The target was a bacterial DinB-like domain-containing protein.

Target sequence: MDRRQLLKRLEEAWEALKESYAGLSDAELLEPGVAGAWSVRDVIAHVTWWEEEALTHLPLILAGGRPPRYSVTYGGIDAFNARMTAQKKDLSLAEVMGQRDEVHRRLIAFIESAPGDQVSGETRFRRRLRLDTYGHYAKHARAIRNWREQSGRSSPRLRATRPGAASPRAPGH

Starting minibinder sequence: MREVLLRFFDRFIEIAEQGRSFRELQRELYEELKKFDVEEALKVLEEFMDEYGYELVDDFGVMVRKLLRGDISFSFSW

Computed backbone of the complex, before any changes:
Amino acid sequence: MDRRQLLKRLEEAWEALKESYAGLSDAELLEPGVAGAWSVRDVIAHVTWWEEEALTHLPLILAGGRPPRYSVTYGGIDAFNARMTAQKKDLSLAEVMGQRDEVHRRLIAFIESAPGDQVSGETRFRRRLRLDTYGHYAKHARAIRNWREQSGRSSPRLRATRPGAASPRAPGH
Amino acid sequence: MREVLLRFFDRFIEIAEQGRSFRELQRELYEELKKFDVEEALKVLEEFMDEYGYELVDDFGVMVRKLLRGDISFSFSW
């Protein structure tokens, strides 16, 4: 998969994530229980953090380094995610959306400038990028869509009603 | 063993991304892991996990350690 194909896949998954919560009111975006205790707002902030993590750690990987394990540094990814959720707790919804767009723009610019052999090879760079981005967006897009179907929370155009569907799973990376 | 871990880790990522079951991966990985000395395999696993340094690698590491102990009764939920 070359750079163009990677960016296309990433942007398609990103747009699908945004589409998964399109048409929700501000109150619905803040409703807890979408992914564990998290609201859609919390999922958006969480995805932004993992893009920030990519921007922090991918340069280390390009330099031949190894990012620290979350189990060693934070006691696990759940502990890391909880710490990051608490740090963003006081941001307004508008601030969360603004950070979402700003950080994503920075991420795309970074990928556009990354070495071609790192992007298109079977590399630690490409594996980490997949885990932090398009692999991650798709997971949360499914969780949000499942929650909307179960709860009937959708736009008038896209409303879905599916009684008895399973509860959303807790987020992981 | 490192090549086995990398191949199965790539599949683990794909399954996690798609929200599919890990049961078939676990069964196939168990058959490969039985070929290795447990103590040597655990050392190789730790070196592998340090190279990637990421939470999904830690979940994969839990699966590998359980399979090396012969525990095939667990499942991951994602």

All complexes were modeled, and the binding outcomes drawn from them were predictions rather than measurements.

The first round tested Tyr54Gln at a binder loop position where tyrosine lay against target Tyr70, Arg128 and Leu131. Predicted binding was essentially unchanged, and the starting design remained the reference, the best design so far. The variant could not be placed reliably, but the result suggested that the ring was dispensable here.

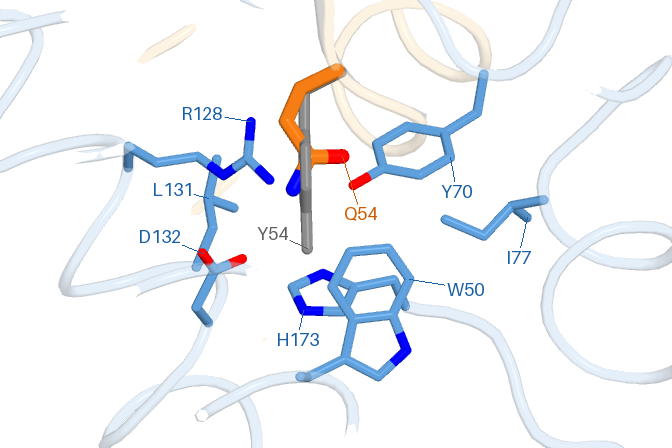
Tyr54Gln is shown near target Tyr70, Arg128 and Leu131, with the old side chain gray, the new one orange and target residues blue. In every panel, a dashed line is a polar contact in that particular model; only those that persist from model to model count as bonds in the text.

Glu46Gln removed the charge from a residue in the binder's helix 3 that formed a salt bridge with target Arg69. The variant was a poorer predicted binder. Its binding geometry was uncertain, although losing the charge pair was a plausible cause.

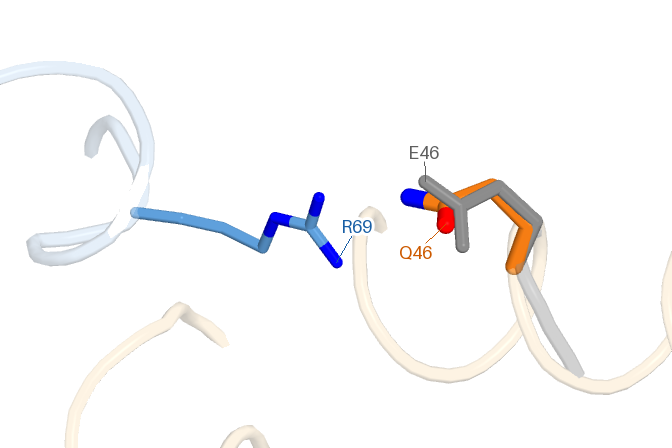
Glu46Gln is shown beside target Arg69.

In helix 4, Asp58His replaced an aspartate that paired with target Arg69 and hydrogen-bonded to Ser71. This design was predicted to bind worse. No dependable model of the complex emerged; a bulky, mostly neutral ring may have fitted this polar site poorly.

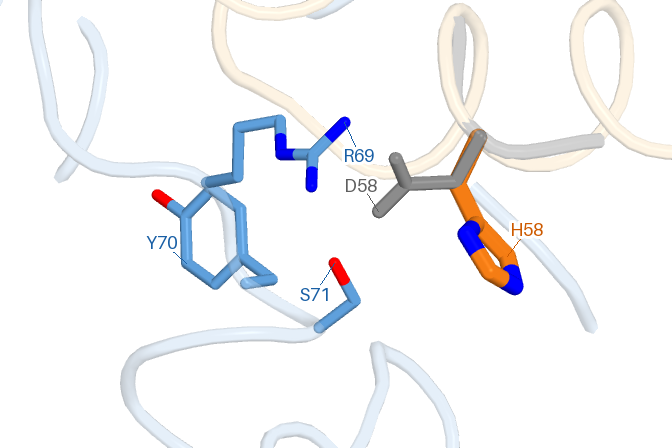
Asp58His is shown with target Arg69, Tyr70 and Ser71.

Round 4 tested Glu14Phe+Gly53Gln. Binder Glu14, in helix 1, only grazed target Arg130, while loop residue Gly53 lay at the edge of target residues Pro67 to Tyr70 and Arg128. The pair was expected to give a weaker binder. The new contacts were unresolved, and neither replacement could be blamed alone, though losing glycine may have restricted the loop.

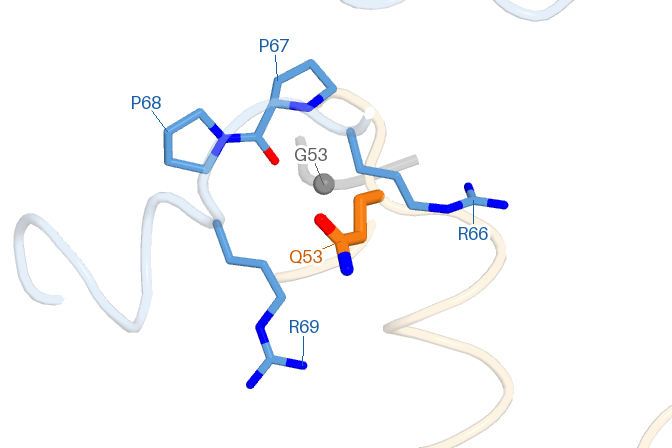
Gly53Gln is shown along target Arg66, Pro67, Pro68 and Arg69.

Tyr52Glu placed an acid in the binder loop, where tyrosine had rested against target Arg124. Predicted binding stayed about level, and the reference was kept. Binder Glu52 and Glu51 gained salt bridges with target Arg127 and Arg66, respectively. These were probably offset by losses in helix 1, where Leu6 and Asp10 lost their interactions with target Arg127, and Glu17 its bridge to target Arg9.

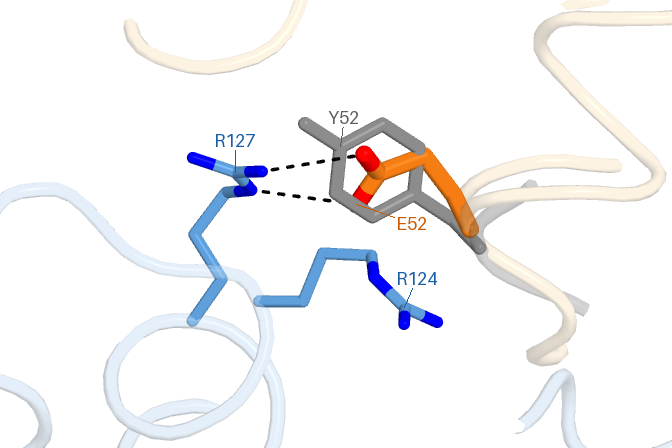
Tyr52Glu is shown with target Arg124 and Arg127.

Glu17Gln+Ser77Glu followed. In helix 1, Glu17 formed salt bridges with target Arg9 and Arg130, contacted Gly135 and made a backbone hydrogen bond to Arg142; Ser77, in the binder's tail, had no consistent partner. The variant was predicted to bind worse. It yielded no reliable structure, and loss of the bridges, although a likely cause, could not be separated from the tail replacement.

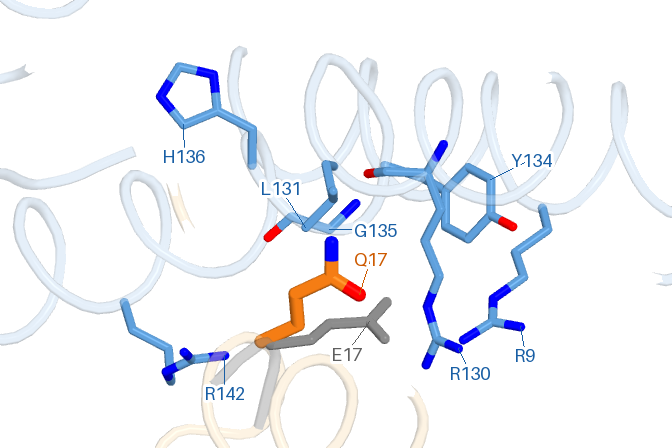
Glu17Gln is shown among target Arg9, Arg130, Gly135 and Arg142.

Glu17Ala alone cut the same arginine-bridging glutamate back to a methyl group. A weaker binder was expected. Although its placement was uncertain, this single replacement supported a role for the carboxylate between target Arg9 and Arg130.

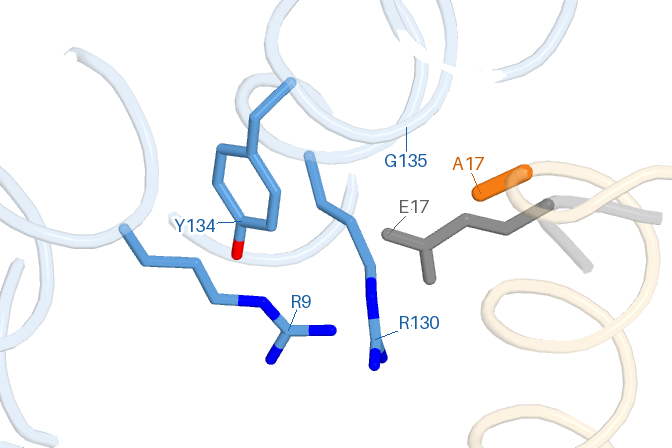
Glu17Ala is shown with target Arg9, Arg130, Tyr134 and Gly135.

Round 8 made two replacements in helix 4, Glu55Pro+Asp58Gln. Glu55 had touched target Ile77, and Asp58 had engaged target Arg69 and Ser71. The result was a better predicted binder and became the reference. Pro55 nestled against target Trp50, Tyr70 and Arg128, and Gln58 stayed against target Ser71. Binder Tyr54 also gained contacts with target Ile61 and Arg124. Proline suits the start of a helix, and its nonpolar ring may have matched the aromatic patch, but neither replacement was tested alone.

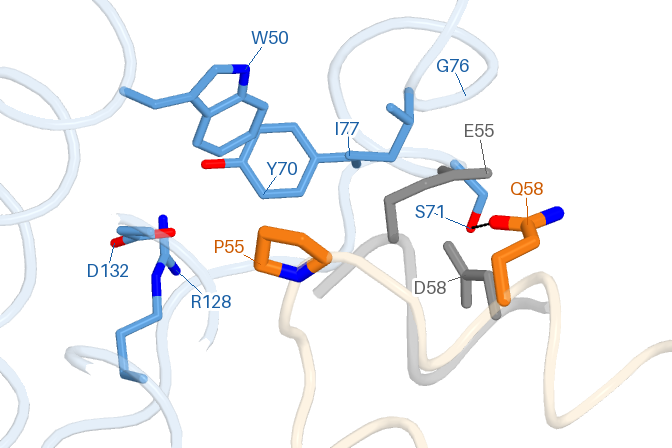
Glu55Pro+Asp58Gln is shown with target Trp50, Tyr70, Ser71, Ile77 and Arg128.

Glu51Ser+Tyr54Gln was built on this reference. Glu51, in helix 3, touched target Arg66 and made a backbone hydrogen bond to Arg124. Binder Tyr54 hydrogen-bonded to the same Arg124 and lay against it and target Ile61, Arg128 and Leu131. The design was predicted to bind far worse, and its contacts could not be assigned. Because Tyr54Gln had been neutral earlier, the cost could have come from Glu51Ser, the tyrosine's altered surroundings or both.

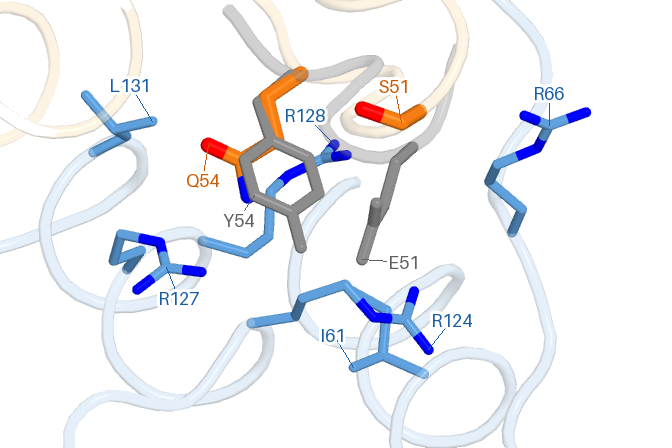
Glu51Ser+Tyr54Gln is shown with target Ile61, Arg66, Arg124, Arg128 and Leu131.

Leu56Pro exchanged a helix 4 leucine that contacted target Leu131. The variant was a far poorer predicted binder, with no trustworthy model of its complex. A second consecutive proline may have distorted the helix while removing a hydrophobic contact.

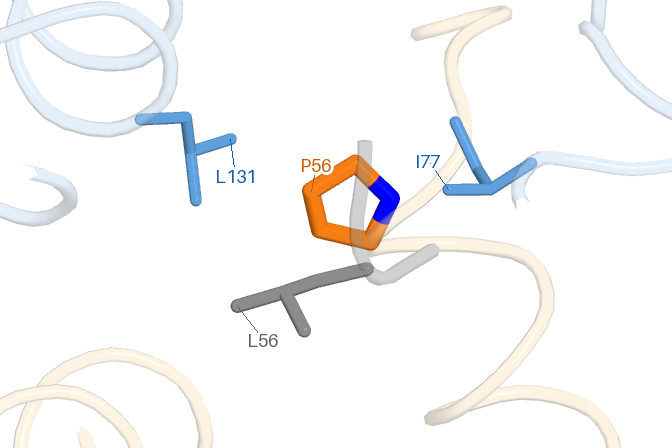
Leu56Pro is shown near target Ile77 and Leu131.

Glu17Asn revisited the binder glutamate, which now paired with target Arg130 and contacted Gly135 and Arg142. It was expected to make a weaker binder. Asn17 kept the latter contacts and hydrogen-bonded to the Gly135 backbone, but lacked the salt bridge. Target Arg130 paired with binder Asp10 instead and lost contact with binder Ile13. Like the earlier replacements here, this pointed to a preference for a long acidic side chain.

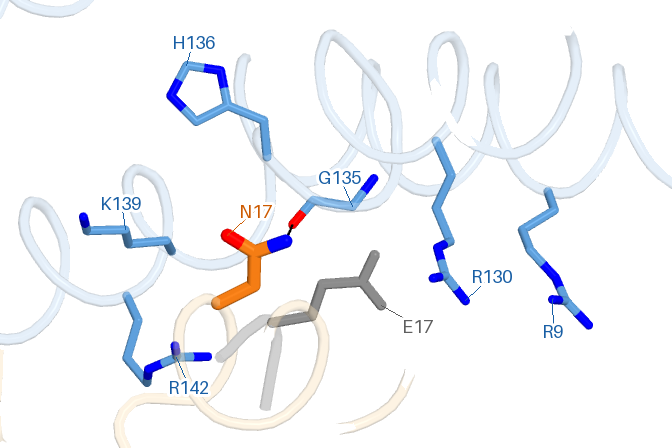
Glu17Asn is shown with target Arg9, Arg130, Gly135 and Arg142.

Glu46Asp shortened a binder acid paired with target Arg69. The design was predicted to bind worse. Asp46 retained the salt bridge, but binder Glu17 no longer packed against target Arg130, and binder Glu51 lost its backbone hydrogen bond to target Arg124. Together with Glu46Gln, this suggested that both reach and charge mattered.

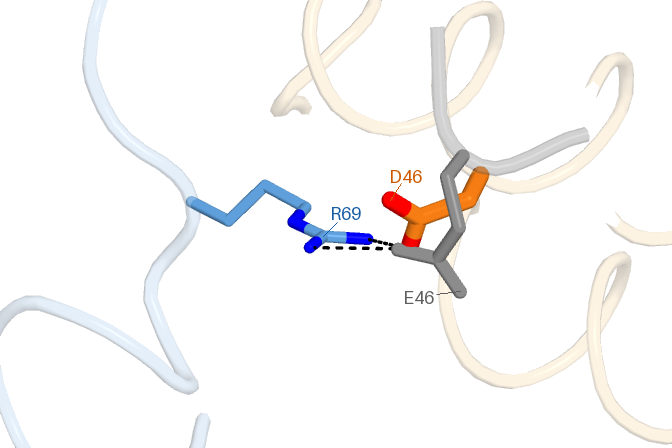
Glu46Asp is shown beside target Arg69.

Asp50Trp put a large aromatic group in place of another helix 3 partner of target Arg69. The outcome was a poorer predicted binder. The new tryptophan lay across target Arg69 and Val72, while binder Glu51 lost contact with target Arg66. The added packing apparently did not repay the lost salt bridge.

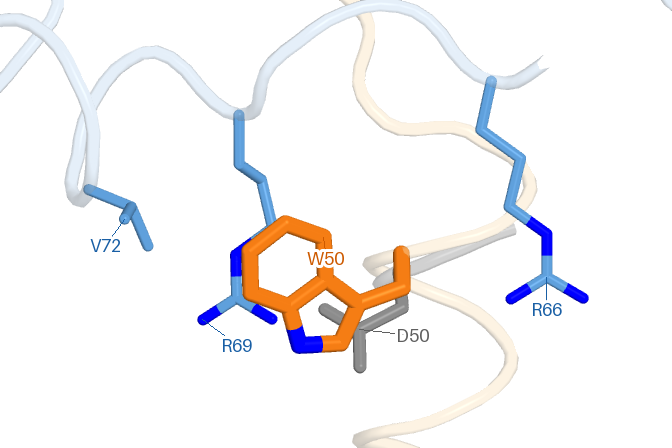
Asp50Trp is shown with target Arg66, Arg69 and Val72.

Ala16Leu enlarged a helix 1 residue that had only brushed target Arg142. This design was expected to be a stronger binder and became the reference. Leu16 rested against target Lys139, and the binder shifted. Its Phe9 reached target Leu131, its Arg20 made a backbone hydrogen bond to target Arg142, and its Asp50 hydrogen-bonded to target Ser71. Some packing against target Arg127 and Arg130 was lost, but binder Asp10 also moved away from the like charge of target Glu122. The benefit probably reflected both the leucine contact and the new seating.

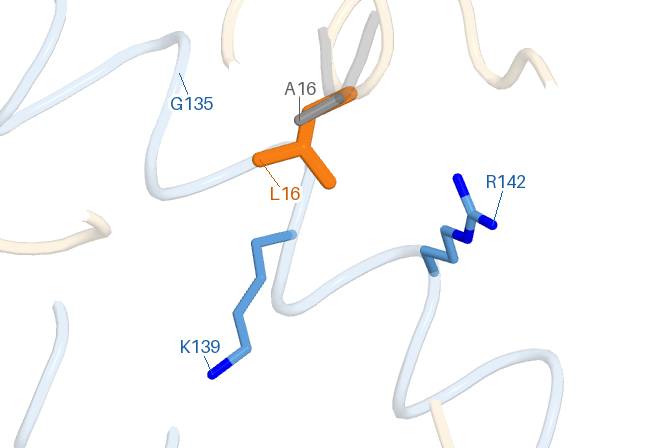
Ala16Leu is shown with target Gly135, Lys139 and Arg142.

Tyr54Ser shrank the binder loop tyrosine, which by then lay against target Arg128 and Leu131. The variant was predicted to bind far better and became the reference. Ser54 still touched target Leu131, which now contacted binder Leu56 instead of Pro55. A small side chain may have let helix 4 settle in a way that the longer glutamine did not. However, glutamine had been tested in other backgrounds, and the contacts alone did not explain the size of the gain.

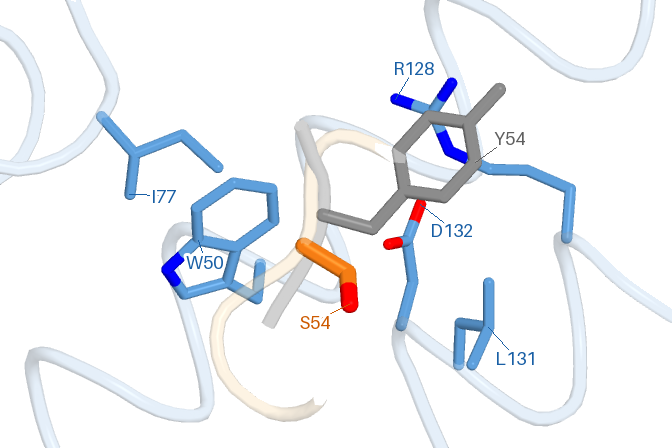
Tyr54Ser is shown with target Trp50, Ile77, Arg128, Leu131 and Asp132.

The best design overall carried Ala16Leu+Tyr54Ser+Glu55Pro+Asp58Gln. It was a far better predicted binder than the start, and its interface was modeled with confidence.

Final sequence: MREVLLRFFDRFIEILEQGRSFRELQRELYEELKKFDVEEALKVLEEFMDEYGSPLVQDFGVMVRKLLRGDISFSFSW

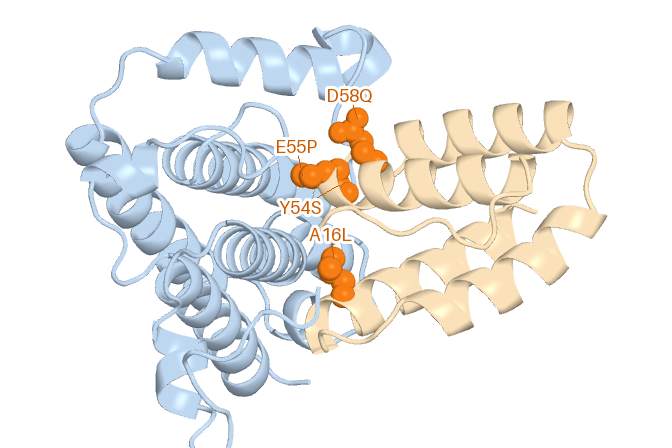
The final complex is shown with the target pale blue, the binder pale orange and the replaced side chains as orange spheres.

Overall, the predictions favored a binder that met this arginine-rich site with acids arranged around nonpolar contacts. In the final model, binder Phe9, Ile13 and Leu56 covered target Leu131, and binder Pro55 lay against target Trp50 and His136. The binder's hydrophobic Leu16, Phe22 and Trp78 lined the surface around target Lys139 and Arg142. Among the binder's acids, Glu17 bridged target Arg9 and Arg130, Asp10 paired with target Arg127, Asp59 with target Lys139, and Glu47 and Asp50 with target Arg69.

The predictions also favored a small serine at binder position 54 and accommodated glutamine at 58, which hydrogen-bonded to target Asp78. Glutamate was preferred at 46 when tested, although its salt bridge was absent from the final model. The changes to avoid were neutralizing Glu17, neutralizing or shortening Glu46, trading Asp50 for tryptophan, and placing histidine at 58 or proline at 56.